# Nanobody swaps on a helix and strand of GvpO

A methionine on a helix of the gas vesicle protein GvpO, from an unclassified Cognatiyoonia, offered a flexible, greasy side chain for a nanobody to gather around. Nearby ran a strand bearing a phenylalanine, a cysteine and several arginines.

Target sequence: MKHEANVQFKTAQKEVDAPSMLEAISAAKSAVSSMTGQSVDAIVECKRRDGNDWSVSIDVIESHARLGDNDLLATYLVEIGSSGEVVGFCRLRRYHREDRDG

Starting nanobody: QVQLVESGGGSVQAGGSLRLSCAASGSISSFDIVAWFRQAPGKGREGVAVIKGGRPRYDAVKGRFTISQDNAKNTLYLQMNSLKPEDTAMYYCAATRRRYSDPDSDRQIYEVYWGQGTQVTVSS

Predicted structure:
């Protein structure tokens, strides 16, 4: 539950209970890498949702290219709840690294 | 609706062992991924050990923990050996399965279920 807080001996209680952006990204990266077994390539987007939840989009390397760096990537959307837990998890798309130039 | 309930947490001295259990209210074999996560105070929840496709696929602690499942008892286990103070955390059981695949795209939606957690405290 609660960390120490100032003036009531503790820091702000809301900040202790809800994840920051960095904590949400860390949780989402850990969830994606452990659940998919794939290496994180990039954080694509992180948005605060209504309330204290976060929506984090992460690219992982689905498979490496045999030559060059045109890897197959997968984008996962991870919803992180107010206690730092994954409350939503989906693969949005797969694409090759160079597809953006097409 | 699936419920997951952890047990087996407690206090132990460094170098000791604990075995965590996670009982599922439904068939644990129906999940694509079952896992243990942990969360230390002030940190994000991190994956510790994972079974995917019936095989262990992830090991955050370099062989000190062993994940297993007993489908007949609908139970997931985490055997924790050589415990260190940095292993102190709330440990959570998690299970995921594919709910929907969009035939017109590569979109896949997963359901994720969590237990309420069991505390592990490792003292020096």
């Amino acid at each position: 539950m609660k960390h120490e807080a100032n003036v009531q001996f503790k820091t702000a209680q809301k900040e202790v209970d809800a994840p920051s952006m960095l904590e949400a990204i860390s949780a989402a990266k850990s969830a994606v890498s452990s659940m998919t077994g794939q290496s994180v390539d990039a954080i694509v987007e992180c948005k605060r949702r209504d309330g204290n939840d976060w929506s984090v989009s992460i690219d992982v390397i689905e498979s490496h290219a045999r030559l060059g760096d045109n890897d197959l990537l997968a984008t996962y959307l991870v919803e992180i709840g107010s206690s730092g837990e994954v409350v939503g998890f989906c693969r949005l798309r797969r694409y090759h690294r160079e597809d953006r130039d097409g | 609706q699936v419920q997951l309930v952890e047990s087996g947490g407690g206090s132990v001295q460094a170098g000791g062992s604990l075995r965590l259990s996670c009982a599922a209210s439904g068939s644990i074999s129906s999940f694509d991924i079952v896992a243990w996560f942990r969360q230390a105070p002030g940190k994000g929840r991190e994956g510790v050990a994972v079974i995917k496709g019936g095989r262990p696929r992830y090991d955050a602690v370099k062989g000190r923990f062993t994940i297993s499942q007993d489908n007949a008892k609908n139970t997931l286990y985490l055997q924790m050996n050589s415990l260190k103070p940095e292993d102190t955390a709330m440990y959570y059981c998690a299970a995921t399965r594919r709910r929907y695949s969009d035939p017109d795209s590569d979109r896949q939606i997963y359901e994720v279920y969590w237990g309420q957690g069991t505390q592990v405290t490792v003292s020096s």

All structures here were predicted, and effects on binding were computed from those models, not measured. Numbering is sequential along each chain and follows no antibody scheme.

In the starting model, that methionine, Met35, lay against the binder's Ile33, Phe37 and Thr96. The binder's CDR3 loop ran along the target strand, pairing backbones with Phe89 and Arg91. Each mutant was built from the best design so far, called the reference, and compared with it.

## Y58Q

Swapping Tyr58 in the binder's CDR2 for glutamine left predicted binding about the same. The tyrosine had rested on the target's Ser34, whereas glutamine found no lasting partner. A new hydrogen bond from binder Lys52 to the backbone of target Thr36 may have compensated. The starting design remained the reference.

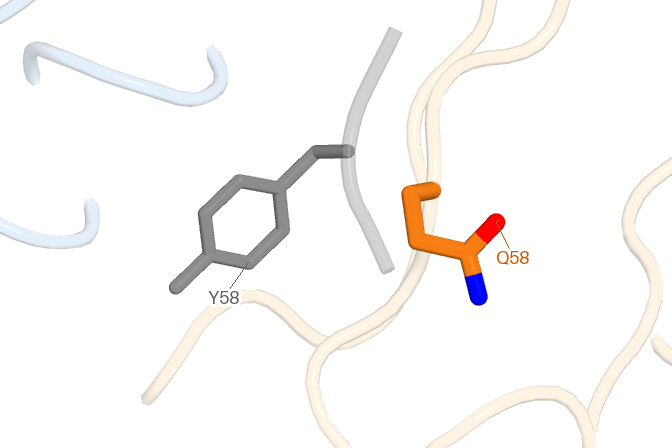
Y58Q with the old binder laid onto the new pose, the old side chain gray and the new one orange; target residues, blue in other close-ups, are too distant to be drawn. Dashes in these pictures mark polar contacts in a single prediction; only those that persist from model to model count as bonds in the text.

## V50N and Y58G

Together, the CDR2 swaps V50N and Y58G brought neither a predicted gain nor a loss. Asn50 kept valine's contact with target Ser34 and hydrogen-bonded to its backbone, while Gly58 gave up the tyrosine's contact. Binder Lys52 and Arg57 reached target Thr36 and Gly37, but binder Asp106 lost its salt bridge to Arg91, and Trp114 its packing against target Glu85. These shifts may have cancelled out.

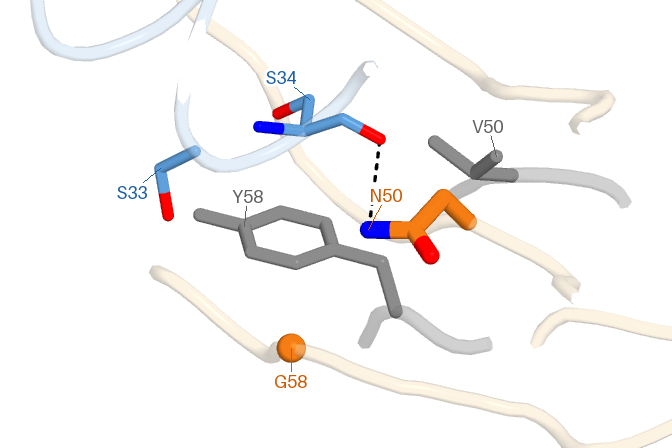
V50N and Y58G beside target Ser33 and Ser34.

## Y110P

Proline in place of CDR3's Tyr110 caused a large predicted loss. The tyrosine had lain against target Phe89, with a hydrogen bond joining their backbones, and the mutant could not be placed reliably on the target. Proline lacks a backbone NH and fits poorly within strands, so it plausibly disrupted the pairing as well as removing the ring.

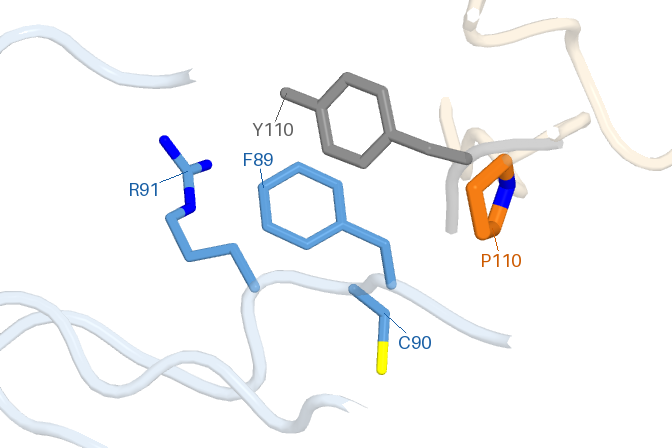
Y110P laid onto the earlier design's pose, with target Phe89, Cys90 and Arg91.

## R107V

The CDR3 swap R107V gave a predicted gain and became the reference. Arginine and valine both only grazed target Arg91 and Leu92, so the contacts did not explain it. Removing a positive charge near an arginine-rich strand may have helped, as may valine's preference for an extended backbone.

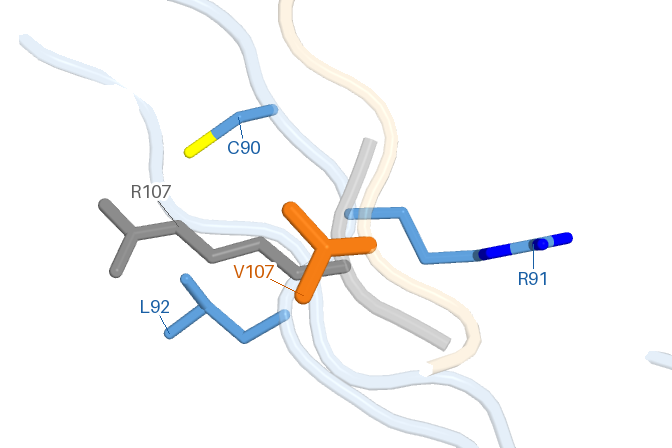
R107V near target Cys90, Arg91 and Leu92.

## R99I

A predicted gain followed when CDR3's Arg99 became isoleucine, and this swap joined R107V in the reference. Neither side chain held a consistent contact with the target. Any benefit was presumably indirect, perhaps through the loop's shape or its reduced positive charge.

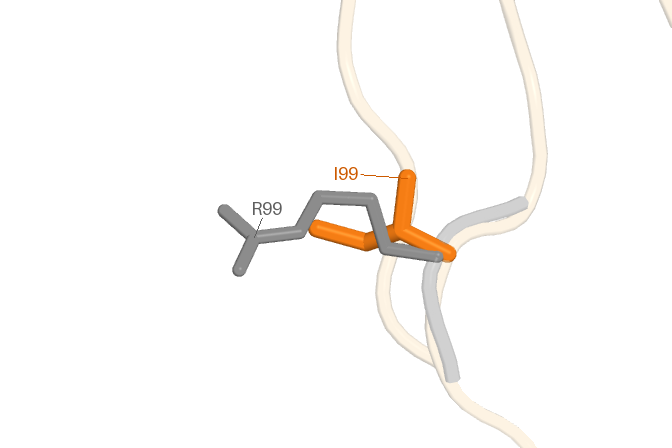
R99I, with no target residue near enough to be drawn.

## I109T

Changing CDR3's Ile109 to threonine produced a predicted loss. Isoleucine had sat against target Cys90, but threonine merely brushed Cys90 and Phe89. Both side chains branch close to the backbone, so the difference probably lay in threonine's shorter reach and polar hydroxyl.

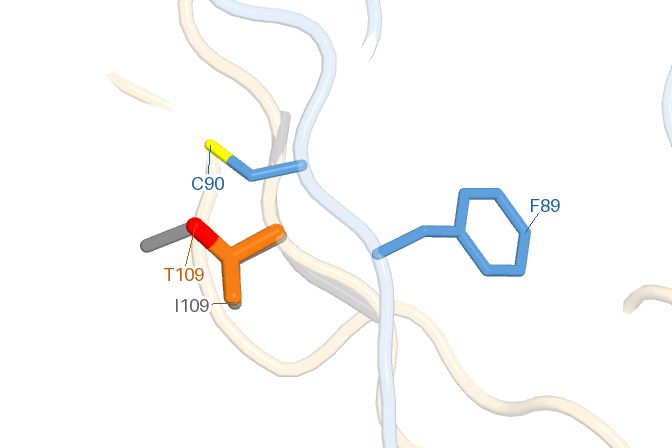
I109T with target Phe89 and Cys90.

## Q108E

The Q108E mutant, altered in CDR3, was level with the reference in predicted binding and was set aside. Glutamate preserved glutamine's backbone pairing and packing with target Arg91 and added a salt bridge to it. Surface salt bridges often earn little, because both charges must shed some water to meet.

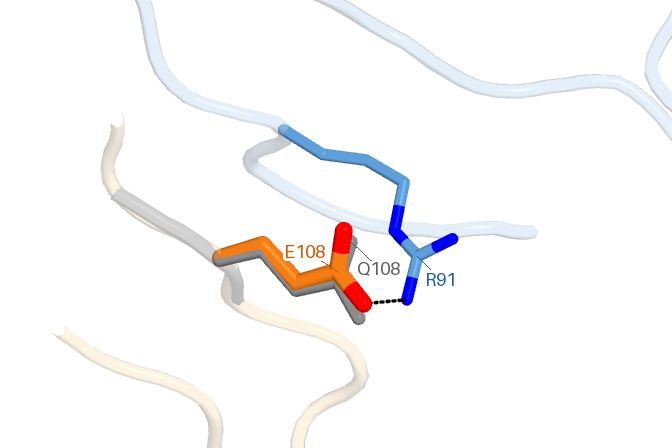
Q108E beside target Arg91.

## I33V and D106E

Combining I33V in CDR1 with D106E in CDR3 led to a predicted loss. The shorter valine nearly lost touch with target Met35. In the reference, Asp106 lay against target Arg93 and Arg94, formed a salt bridge with Arg94, and hydrogen-bonded to Arg91 through its own backbone. Glutamate retained both polar links and added a hydrogen bond to Arg94's backbone, but lost the packing. Either swap could have been responsible.

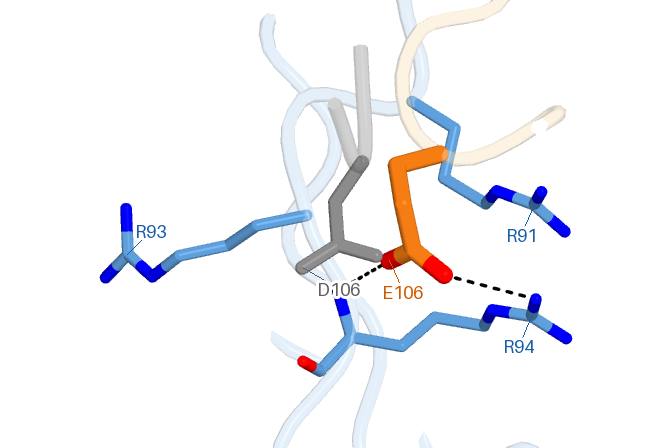
D106E among target Arg91, Arg93 and Arg94.

## D106S and Y110R

The CDR3 pair D106S and Y110R gave a large predicted loss. No trustworthy complex emerged, leaving the fate of the old contacts with target Phe89 and the arginines unknown. Removing a negative charge and adding a positive one may have been unfavorable beside this basic strand, though the mutant could not separate the two effects.

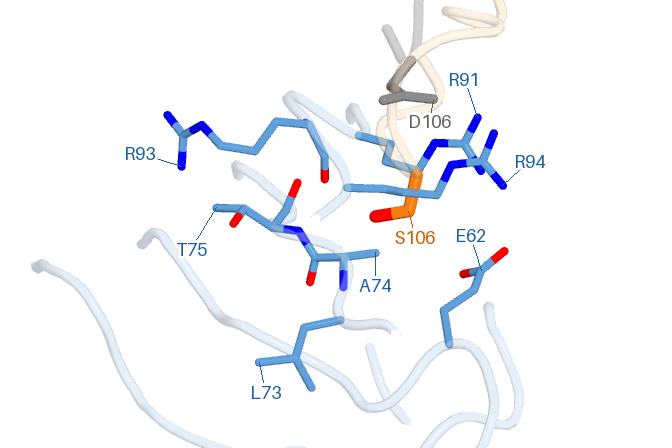
D106S laid onto the earlier design's pose, with target residues including Arg91, Arg93 and Arg94.

## I33F

Phenylalanine at CDR1 position 33 resulted in a predicted loss. The ring still met target Met35, as isoleucine had, but binder Thr96 came away from Met35 and binder Val107 from target Leu92. The rigid bulk may have nudged other parts of the interface apart.

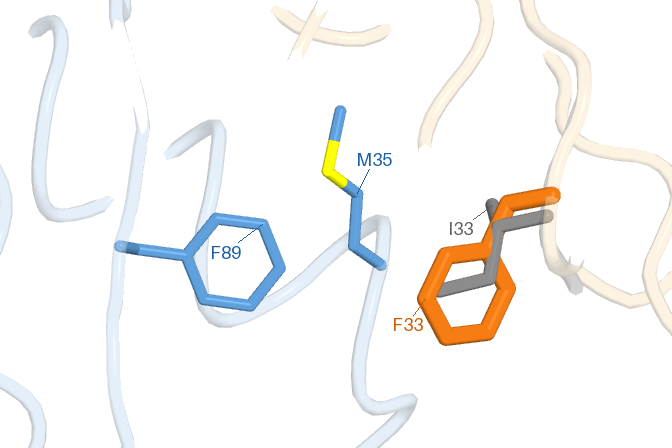
I33F next to target Met35 and Phe89.

## D106N

Turning the binder's Asp106 into asparagine brought a predicted loss. Its backbone bond to target Arg91 survived, but the salt bridge to Arg94 became an ordinary hydrogen bond. Elsewhere, binder Val112 paired backbones with target Val87, and binder Thr96 left Met35. The missing charge may have mattered, along with the loss of packing against Arg93 and Arg94.

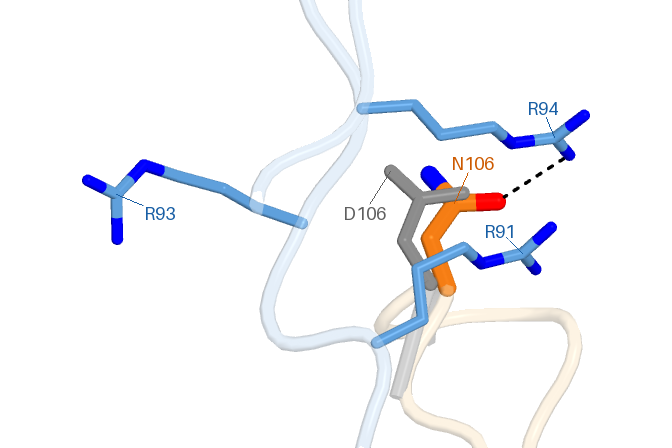
D106N with target Arg91, Arg93 and Arg94.

## D106T

With threonine at binder position 106, the outcome was a predicted loss. Thr106 kept the backbone bond to target Arg91 and the contact with Arg93, but no longer engaged Arg94. A new hydrogen bond from the backbone of binder Ser105 to Arg91 apparently did not make up for that.

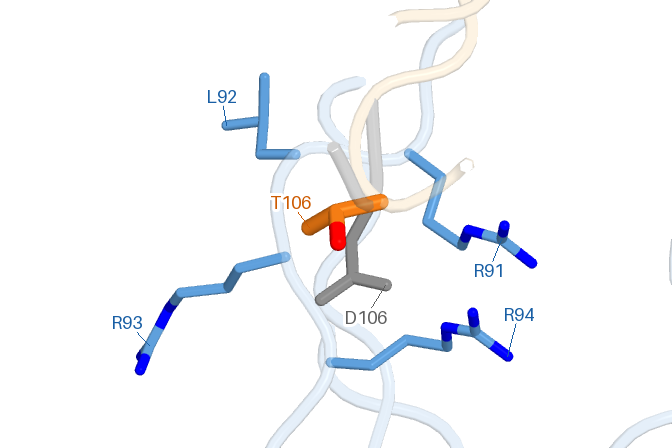
D106T alongside target Arg91, Leu92, Arg93 and Arg94.

## D106G

Replacing the binder's Asp106 with glycine caused a large predicted loss. Only the backbone bond to target Arg91 remained, with no side chain to meet Arg93 or Arg94. Glycine's flexibility may also have loosened the loop.

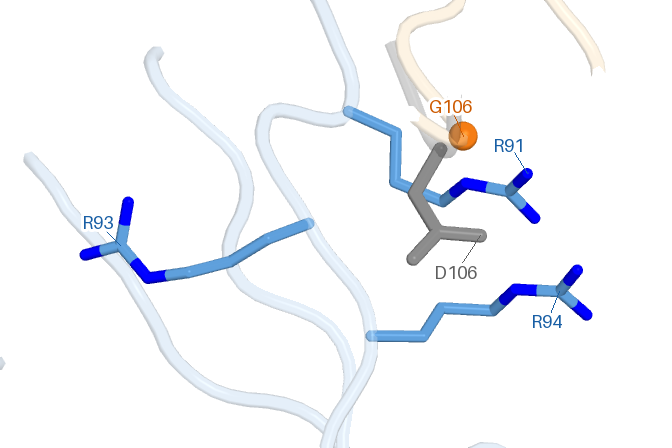
D106G near target Arg91, Arg93 and Arg94.

## T96V and Q108E

Pairing T96V with Q108E in CDR3 yielded a predicted gain, and both entered the reference. Val96 touched target Met35 as threonine had, but with a methyl in place of the hydroxyl, a likely better match for methionine. Glu108 again added a salt bridge to target Arg91. Since Q108E alone had been neutral on the same reference, T96V seemed to make the difference, either by itself or in concert with the glutamate.

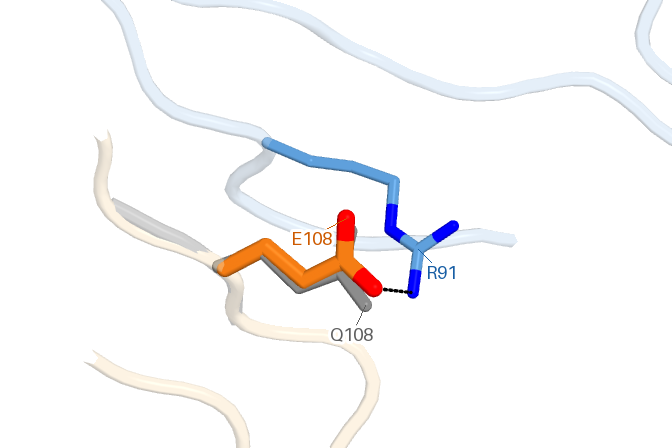
The Q108E swap of this pair, with target Arg91.

## I33L

Leucine in place of CDR1's Ile33 made no appreciable difference to predicted binding, so isoleucine stayed. Both nestled against target Met35. Set beside the valine and phenylalanine mutants, this suggested a preference for a medium-sized aliphatic side chain, although valine had not been tried alone.

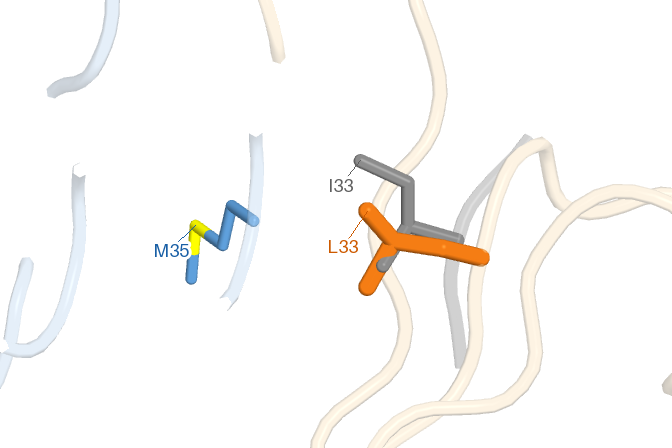
I33L against target Met35.

## D106S

On its own, the binder swap D106S left predicted binding essentially unchanged, and the reference kept aspartate. Serine traded the salt bridge with target Arg94 for a hydrogen bond and held the backbone bond to Arg91. Unlike glutamate, asparagine, threonine and glycine, it also stayed snug against both Arg93 and Arg94, so fit may have counted for more than charge.

The result cast suspicion on Y110R in the earlier pair. However, the reference had since acquired Val96 and Glu108, which may have made Asp106 easier to spare.

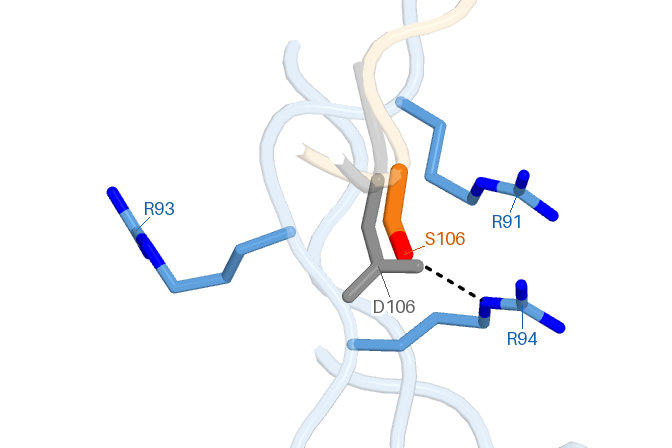
D106S among target Arg91, Arg93 and Arg94.

## V96L

Enlarging CDR3's Val96 to leucine was neutral in the predictions, and valine was retained. Leucine maintained the contact with target Met35 and also reached Phe89. There seemed to be room for a larger hydrophobic group, but no clear reward for it.

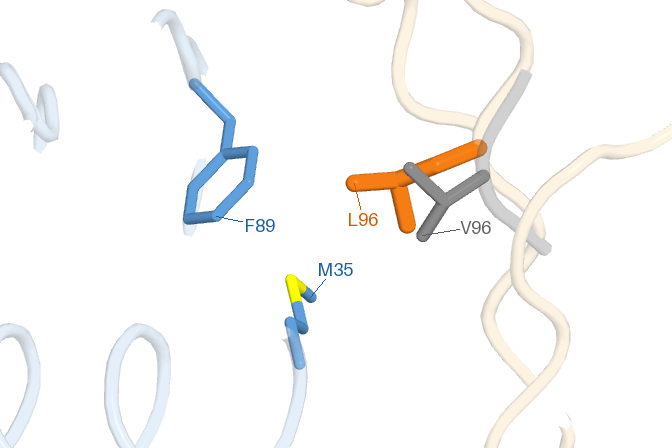
V96L with target Met35 and Phe89.

## E108M and I109F

A mutant carrying E108M and I109F in CDR3 showed a predicted loss. Met108 kept the backbone pairing and packing with target Arg91 but could not form the salt bridge, while Phe109 took over isoleucine's contact with target Cys90. The cost could have come from the lost charge, the bulkier ring or both.

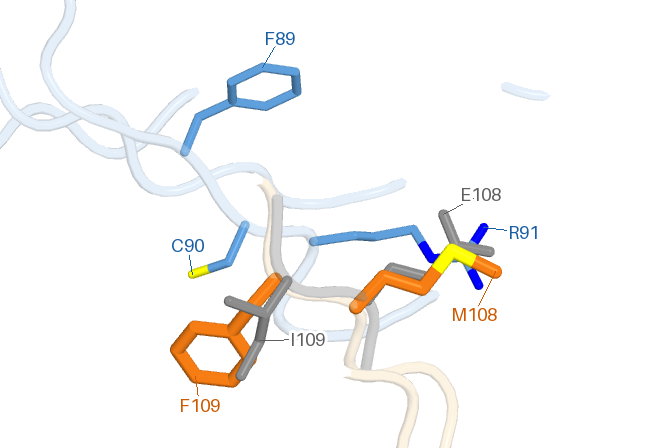
E108M and I109F along target Phe89, Cys90 and Arg91.

## I109F and Y110M

The neighboring CDR3 swaps I109F and Y110M produced a large predicted loss. Phe109 still met target Cys90, and Met110 preserved the packing and backbone bond with Phe89. Binder Val96 even gained contact with Phe89, and binder Val112 with target Val87, so the contacts did not account for the result. Methionine may have been a poor substitute for tyrosine's flat ring, but neither swap was tested alone.

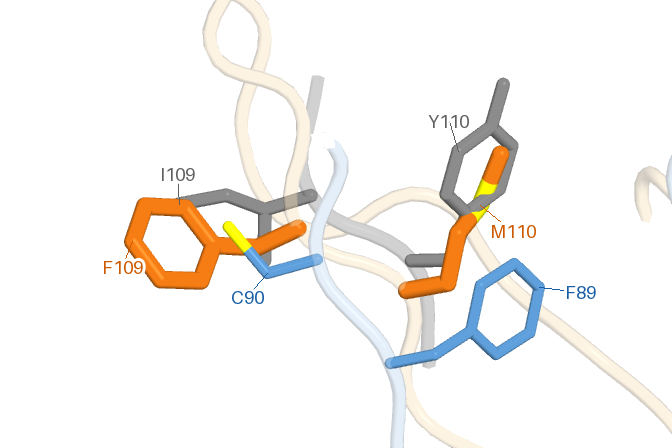
I109F and Y110M beside target Phe89 and Cys90.

## T96V, R99I, R107V and Q108E together

The best design carried these four CDR3 swaps. It showed a large predicted gain over the starting nanobody, and its interface was modelled with confidence.

Final nanobody: QVQLVESGGGSVQAGGSLRLSCAASGSISSFDIVAWFRQAPGKGREGVAVIKGGRPRYDAVKGRFTISQDNAKNTLYLQMNSLKPEDTAMYYCAAVRRIYSDPDSDVEIYEVYWGQGTQVTVSS

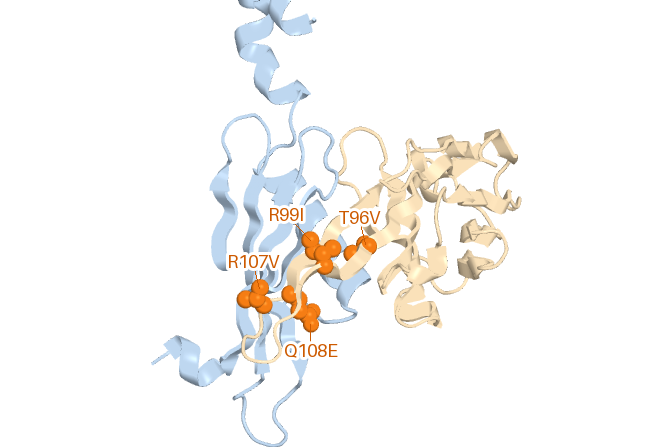
The whole final complex, with the target pale blue, the binder pale orange and the side chains that differ from the start as orange spheres.

## What GvpO wanted from a binder

Around the target's Met35, the predictions favored moderately sized aliphatic side chains: isoleucine or leucine at binder position 33, and valine or leucine at 96. Binder Phe37 completed that patch. It went untested, as did the framework contacts made by Gln39, Arg45, Gly47 and Trp114, while CDR2 positions 50 and 58 tolerated the swaps tried.

Along the target strand, the models favored backbone pairing from binder positions 108 and 110, with isoleucine at 109 against Cys90 and tyrosine at 110 against Phe89. Glutamate at 108 complemented target Arg91, though it brought no predicted gain alone. Position 106 did best with a compact polar side chain that fitted against both Arg93 and Arg94, meaning aspartate or, in the final background, serine. At 99 and 107, which made little or no contact, isoleucine and valine respectively were preferred to arginine.

The predictions argued against phenylalanine at 33, threonine at 109, asparagine or threonine at 106, and especially glycine at 106 or proline at 110. Both mutants with phenylalanine at 109 showed predicted losses, and every mutant that replaced Tyr110 showed a large one, although among these only the proline swap was tested alone.